# Mutating a nanobody against a Mesorhizobium transcriptional repressor

The target is a transcriptional repressor from Mesorhizobium sp. VK22E, possibly a single domain of it.

Target sequence: MIFRPTDEKPSSCSQKLTRNQRLVLEAIEQATRPIGAYDILKKLHSLGLRSPIQVYRATEKLIAYGTIHRVEKLNAFVPCSHLHPQGRHLTVLAVCDCCGKVMELHDGAMEKEINQLAGRANLTVTDSTLEVNVLCADCAGR

Starting nanobody, numbered sequentially along the chain: QVQLVESGGGLVQPGRSLRLSCAASGYTIDHQSMAWYRQAPGKQRELVASIFRFGSTQYADSVKGRFTISRDNGKNTVYLQMNSLKPEDTAVYYCNVRYTQYWGQGTQVTVSS

Predicted complex (target, then binder):
Amino acid sequence: MIFRPTDEKPSSCSQKLTRNQRLVLEAIEQATRPIGAYDILKKLHSLGLRSPIQVYRATEKLIAYGTIHRVEKLNAFVPCSHLHPQGRHLTVLAVCDCCGKVMELHDGAMEKEINQLAGRANLTVTDSTLEVNVLCADCAGR
Amino acid sequence: QVQLVESGGGLVQPGRSLRLSCAASGYTIDHQSMAWYRQAPGKQRELVASIFRFGSTQYADSVKGRFTISRDNGKNTVYLQMNSLKPEDTAVYYCNVRYTQYWGQGTQVTVSS
Repeated sequence: MIFRPTDEKPSSCSQKLTRNQRLVLEAIEQATRPIGAYDILKKLHSLGLRSPIQVYRATEKLIAYGTIHRVEKLNAFVPCSHLHPQGRHLTVLAVCDCCGKVMELHDGAMEKEINQLAGRANLTVTDSTLEVNVLCADCAGR
Repeated sequence: QVQLVESGGGLVQPGRSLRLSCAASGYTIDHQSMAWYRQAPGKQRELVASIFRFGSTQYADSVKGRFTISRDNGKNTVYLQMNSLKPEDTAVYYCNVRYTQYWGQGTQVTVSS
């Protein structure tokens, strides 16, 4: 949904997912690590997804709906947390160089700086994603 | 601002049950991936249970069959029902919005005679 219904249904935009879109989203959410298109296809083959094109069409729509993020470094997907949906145009994806774990980070000050930078160039930010290479706490502790 | 507040921890005897609660504010948990983690002294924080967007769940092998994660969208709260508690379940239990920096403060669970 989502989007995030409460006790009341949302009053405006809701994206209804097709069966394939829901299956792909569930596979991405249930993965313990970022998951790529071929691994999604392998997981869903018995449920009727037969080609990578079906997975790519689903992920394209899910990205457009804001329900998943593409992690460019890994050529893989993670679910979107929707932590700050109002007015937020910056998502930071911290990708561990050692183990490949991904964390979604949000920072209002960074978002303001990006919007101000774009504004000085007479641009309006509609969406932005920043990938940051990191070393996670688990990997740092070894 | 997103806040997660855990409650329901305590001292219990082995074999007893506890129910932990994680109340969220500033964030609607309906159709979101939420998790419980735990951390014992001197150990890494470990994933205990997850509940996903459409209600499916996953559990660590050490708690499978004993613990149940659930949520109440009306109360914007995630629960962890912990049955048949063992001394090795002693830890601080944390609620988390999966894949994010947002954690609760933790609630202590101590299983001891």

All structures and binding effects described here were computed, not measured.

## 1. Positions 33, 54 and 99

The nanobody mutations Ser33→Val, Phe54→Leu and Tyr99→Trp were together predicted to strengthen binding, and the variant became the running best. In CDR3, Tyr99 had packed against target Pro79 and hydrogen-bonded to the Ala31 backbone. Tryptophan gave up that bond but spread across target Thr32, Arg33, Pro34, Val78 and Pro79, keeping a backbone pairing with Glu104.

Val33 in CDR1 settled against target Glu29, while Leu54 in CDR2 kept Arg22 and Leu25 but left Glu26. The pose shifted, costing binder Ser56 and Gln58 their hydrogen bonds to target Gln30. Broader packing by the indole ring plausibly outweighed these losses, although no mutation was tested alone.

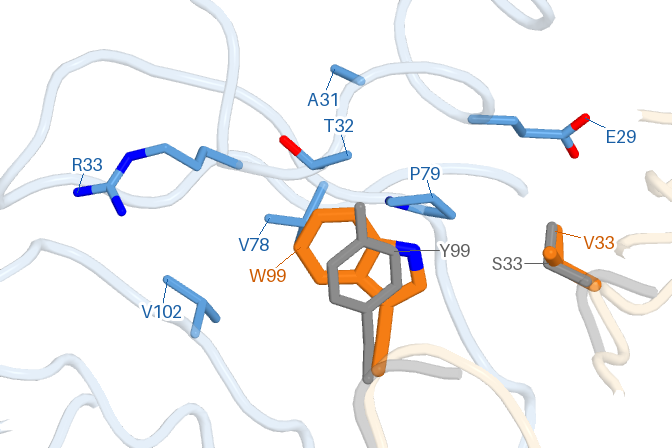
Tyr99→Trp and Ser33→Val near target Glu29, Thr32, Val78 and Pro79, with old side chains gray, new ones orange and target residues blue. In every panel, a dashed line is a polar contact in that particular model; the description keeps to bonds found in a majority of the models.

## 2. Positions 53, 98 and 99

Computed binding fell sharply with Arg53→Lys, Arg98→Glu and Trp99→Val, and no reliable pose emerged. Arg53 in CDR2 had formed a salt bridge with target Glu29 and hydrogen bonds to the Thr67 and Cys80 backbones, whereas Arg98 in CDR3 only grazed the target. Valine is too small to cover tryptophan's patch, a likely but unisolated cause.

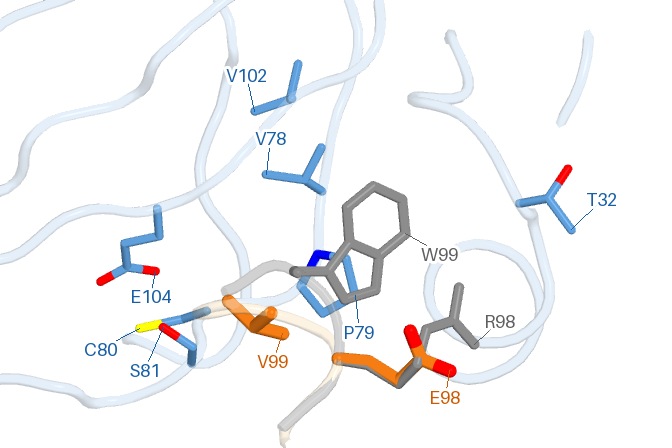
Trp99→Val and Arg98→Glu, overlaid on the earlier pose, near target Thr32, Pro79, Ser81 and Glu104.

## 3. Positions 52, 54 and 100

Phe52→Tyr, Leu54→Arg and Thr100→Met were predicted to weaken binding greatly, leaving the complex's geometry uncertain. Phe52 in CDR2 had rested on target Glu29 and Gln30, and Thr100 in CDR3 on Leu83. Arginine at 54 would bring positive charge beside target Arg22 and a polar tip toward Leu25, which may have contributed.

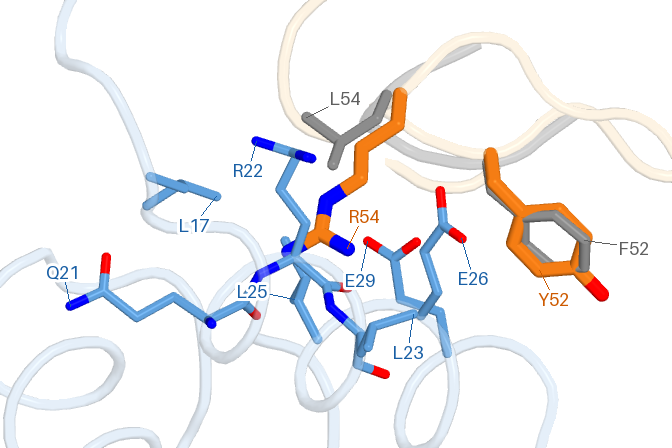
Leu54→Arg and Phe52→Tyr, overlaid on the earlier pose, near target Arg22, Leu25, Glu26 and Glu29.

## 4. Positions 53, 98 and 99

With Arg53→Ile, Arg98→Gln and Trp99→Lys, computed binding went far down and the nanobody found no dependable placement. Isoleucine cannot make Arg53's side-chain bonds, and lysine offers a charged, flexible chain where a flat ring had covered target valine and prolines. Either change could explain the loss.

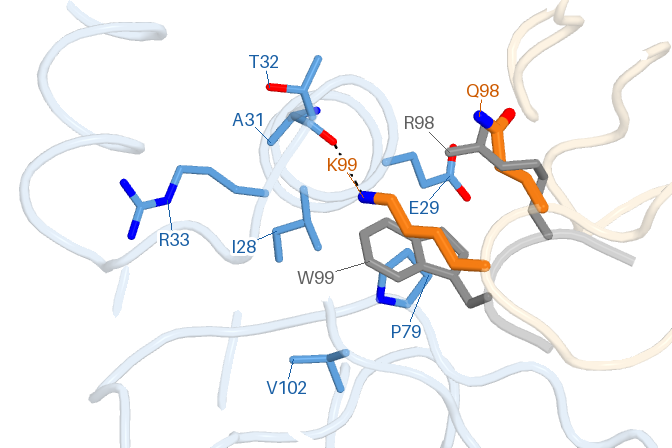
Trp99→Lys and Arg98→Gln near target Thr32, Arg33, Pro79 and Val102.

## 5. Positions 27, 30 and 53

Tyr27→Ser, Asp30→Gln and Arg53→Asp lowered computed binding. In CDR1, Tyr27 had hydrogen-bonded to the target's Ser81 backbone and packed on Ser81 and Leu83, but serine only brushed that loop. Binder position 30 made no lasting contact either way. Asp53 replaced the salt bridge with a like charge beside target Glu29. Repulsion and the missing ring probably outweighed the new backbone bonds to target His82 and His106.

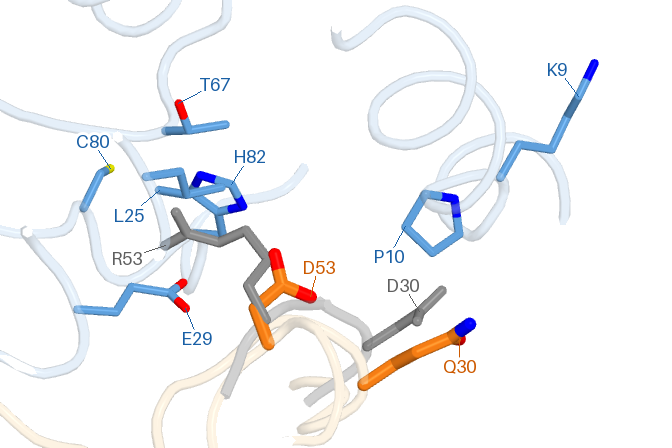
Arg53→Asp and Asp30→Gln with target Leu25, Glu29, Thr67 and Cys80.

## 6. Positions 33, 56 and 98

Val33→Ala, Ser56→Thr and Arg98→Lys left computed binding about level, so the running best stood. Ala33 lost contact with target Glu29, Thr56 in CDR2 gained a hydrogen bond to Glu26, and Lys98 remained marginal. The pose shifted, moving binder Gln32 from target His82 to Ser81 and taking Trp99 off target Thr32. Gains and losses may have cancelled.

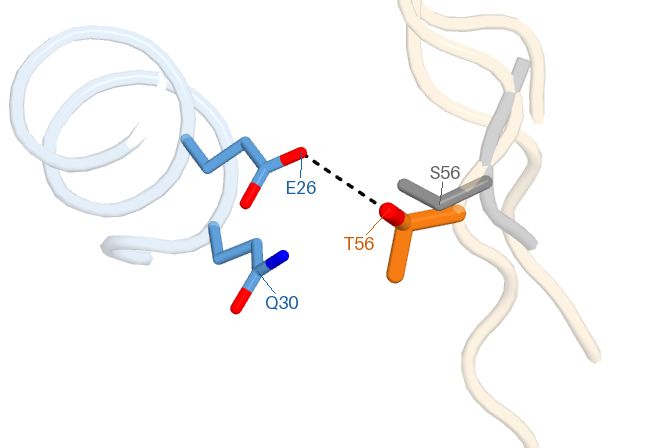
Ser56→Thr beside target Glu26 and Gln30.

## 7. Positions 30, 53 and 102

A large drop in computed binding followed Asp30→Gln, Arg53→Ile and Tyr102→Gln, with no trustworthy pose. Binder Asp30 had no stable contact to lose, but Tyr102 in CDR3 had packed against target Leu83. Trp99 was retained, so it was evidently not enough to offset the loss of that ring and Arg53's polar network.

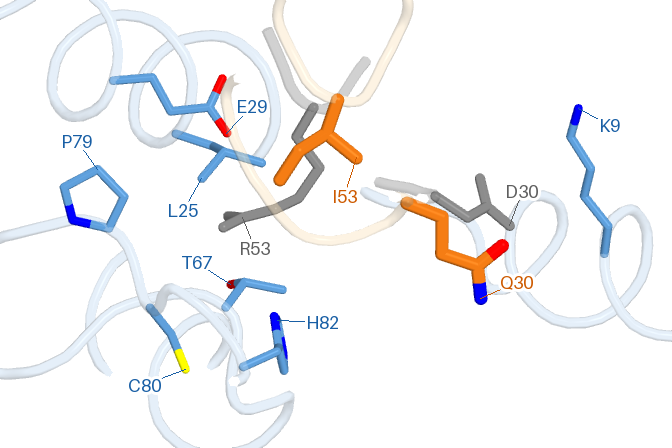
Arg53→Ile and Asp30→Gln, overlaid on the earlier pose, near target Glu29, Thr67, Cys80 and His82.

## 8. Positions 52 and 101

Phe52→Thr and Gln101→Pro were predicted to strengthen binding greatly, and both were carried forward. Thr52 kept phenylalanine's packing on target Glu29 and Gln30 and added a hydrogen bond to Glu26, a good match for this acidic helix face. In CDR3, Gln101 had only skimmed the target's strand, whereas Pro101 packed against its nonpolar Met103 and Leu105. Proline may also have stiffened the loop.

As the pose shifted, binder Val33 reached target Pro79 and Arg98 bonded to the Thr32 backbone, while Arg53 lost its bond to Cys80. The credit cannot be divided between the two mutations.

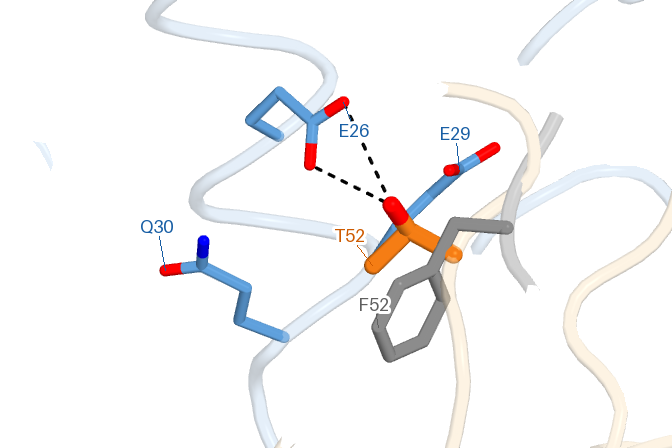
Phe52→Thr against target Glu26, Glu29 and Gln30.

## 9. Positions 56 and 58

Computed binding went down with Ser56→His and Gln58→Asp, both in CDR2. In the running best, Ser56 hydrogen-bonded to target Glu26, and both residues packed on Gln30. His56 kept only the packing, and the shorter Asp58 lost steady contact. Binder Val33 also left target Pro79. The looser hold on the helix probably mattered, and an added negative charge may suit this acidic face poorly.

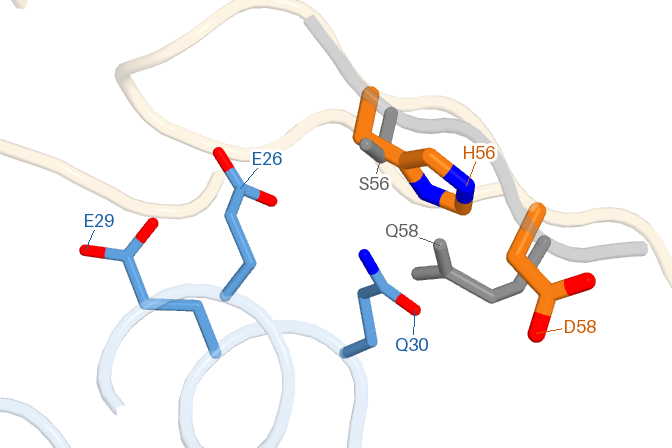
Ser56→His and Gln58→Asp near target Glu26, Glu29 and Gln30.

## 10. Positions 53 and 54

The pair Arg53→Lys and Leu54→Ala was predicted to weaken binding. Lys53 kept the backbone hydrogen bond to target Glu29 and formed a salt bridge with it, but lost arginine's packing on Leu25. Leu54 had lain against target Arg22 and Glu26, while alanine scarcely reached Glu26. The salt bridge apparently could not repay the lost packing.

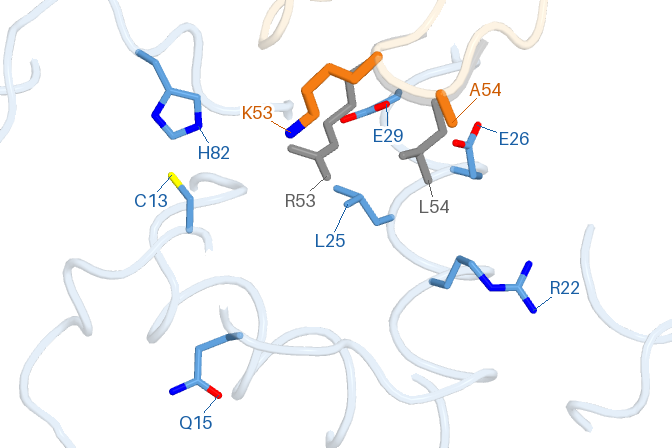
Arg53→Lys and Leu54→Ala near target Arg22, Leu25, Glu26 and Glu29.

## 11. Positions 28 and 31

Thr28→Ile and His31→Tyr, both in CDR1, made little difference to computed binding and were not kept. Ile28 lost threonine's faint contact with target Leu83, and Tyr31 packed on Cys13 as histidine had. Binder Val33 slipped off target Pro79 here too, suggesting that this contact is not decisive.

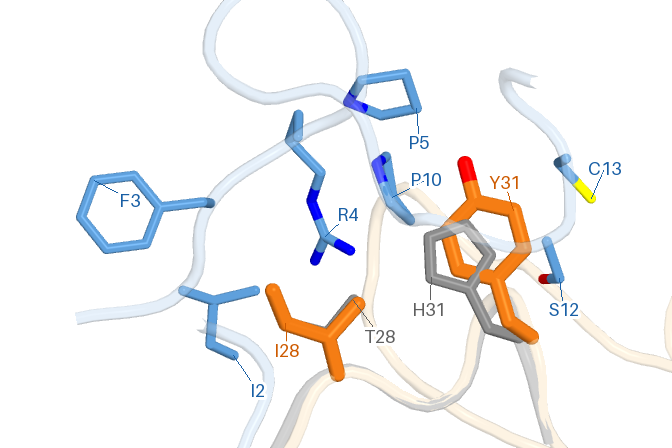
His31→Tyr and Thr28→Ile near target Pro10, Ser12 and Cys13.

## 12. Positions 31, 58 and 97

His31→Ile, Gln58→Glu and Val97→Leu sent computed binding steeply down. Ile31 packed on target His82 instead of Cys13, Glu58 still lay against Gln30, and Leu97 in CDR3 grazed Leu83 where valine had made no stable contact. These modest changes do not explain so large a loss, although this was again a variant with an acid at 58.

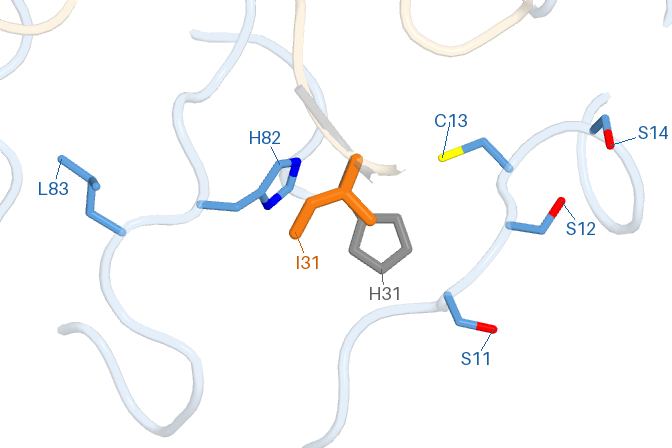
His31→Ile with target Cys13, His82 and Leu83.

## 13. Positions 32, 53 and 98

Computed binding went up with Gln32→Arg, Arg53→Ser and Arg98→Met, giving a new running best. In CDR1, Gln32 had hydrogen-bonded to the target's Ser81 backbone. Arg32 bonded instead to the backbones of Cys80 and His82, as its long side chain with several donors allows, and still packed on Ser81.

Ser53 gave up arginine's packing but kept the backbone bond to target Glu29 and added a side-chain one, so a positive charge was not required there. Met98 exchanged a bond to target Thr32 for one from its own backbone to Ser81. The added hydrogen bonding probably helped, though no single mutation can be credited.

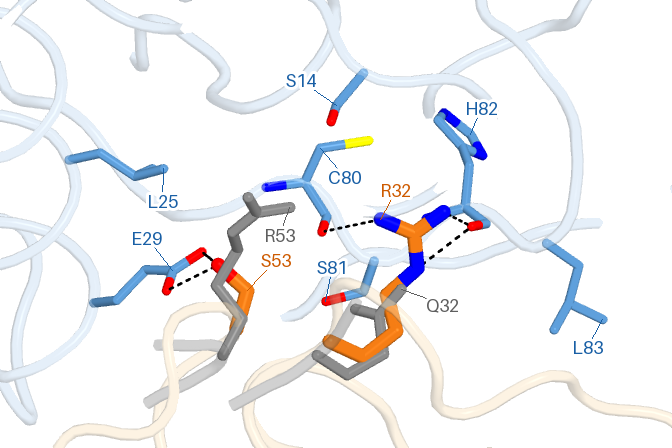
Arg53→Ser and Gln32→Arg near target Glu29, Cys80, Ser81 and His82.

## 14. Positions 29, 30 and 56

Ile29→Val, Asp30→Ala and Ser56→Thr left computed binding essentially unchanged and were not adopted. Neither CDR1 position touched the target steadily before or after, and Thr56 preserved serine's hydrogen bond to target Glu26, consistent with either hydroxyl serving. Small contact changes elsewhere had no evident net effect.

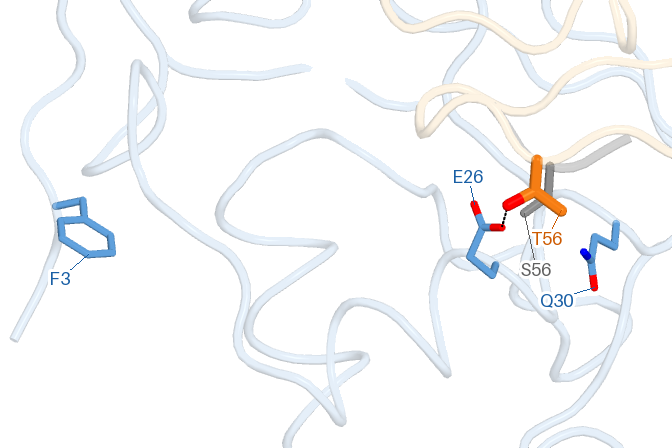
Ser56→Thr near target Glu26 and Gln30.

## 15. Positions 33, 53 and 59

Val33→Phe, Ser53→Leu and Tyr59→Phe were predicted to weaken binding severely. Phe33 touched the same target residues as valine, Glu29 and Pro79, and position 59 in CDR2 remained out of contact. Leu53 packed on target Thr67 but lost the side-chain bond to Glu29. The pose shifted, and binder Thr52 traded target Glu26 for a bond to Glu29. The added bulk may have pushed CDR2 out of its fit with the helix.

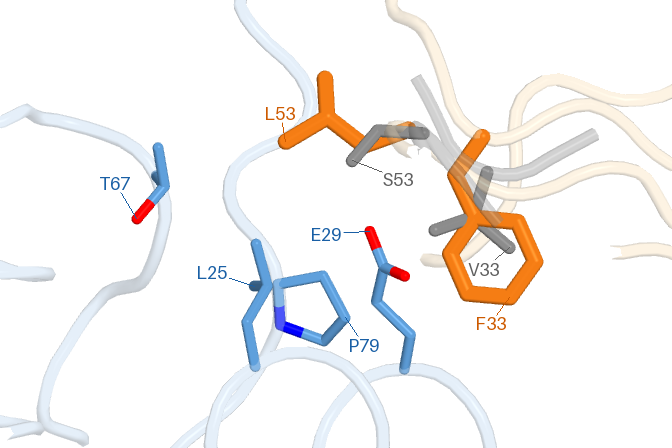
Ser53→Leu and Val33→Phe near target Leu25, Glu29, Thr67 and Pro79.

## The best design and what the target favors

The best design came from trial 13 and combined the mutations of trials 1, 8 and 13. It had a confidently modelled interface and was predicted to bind far more strongly than the start.

Its sequence: QVQLVESGGGLVQPGRSLRLSCAASGYTIDHRVMAWYRQAPGKQRELVASITSLGSTQYADSVKGRFTISRDNGKNTVYLQMNSLKPEDTAVYYCNVMWTPYWGQGTQVTVSS

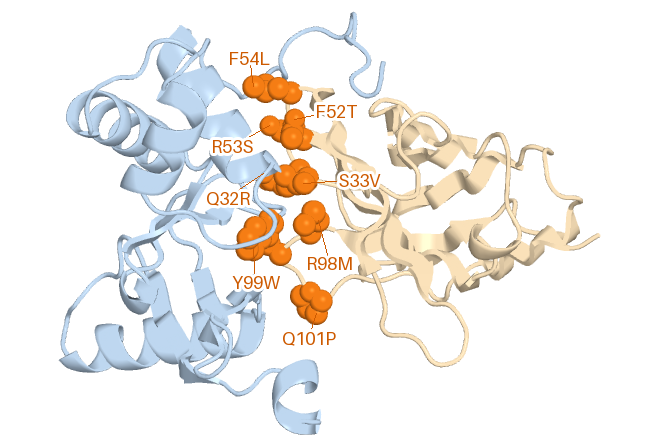
The whole final complex, with the target pale blue, the nanobody pale orange and side chains that differ from the start as orange spheres.

Along the target's helix, the predictions favor small hydroxyl side chains at binder positions 52, 53 and 56 to hydrogen-bond with Glu26 and Glu29. Beside them, they favor leucine at 54 to cover target Arg22 and Leu25, neutral glutamine at 58 against Gln30, and a compact residue such as valine at 33.

On the target's strands, they favor a broad aromatic ring, Trp99, over Val78, Pro79 and the neighboring loop, with its backbone paired to Glu104, and Pro101 against Met103 and Leu105. The target's Cys80 to Leu83 loop suits side chains that bond to its backbone, supplied by binder Tyr27 and Arg32.

The predictions argue against valine or lysine at binder position 99, acids at 53 or 58, isoleucine or leucine at 53, alanine or arginine at 54, and a bulky ring at 33. Each was tried only alongside other mutations, so these cautions remain inferences.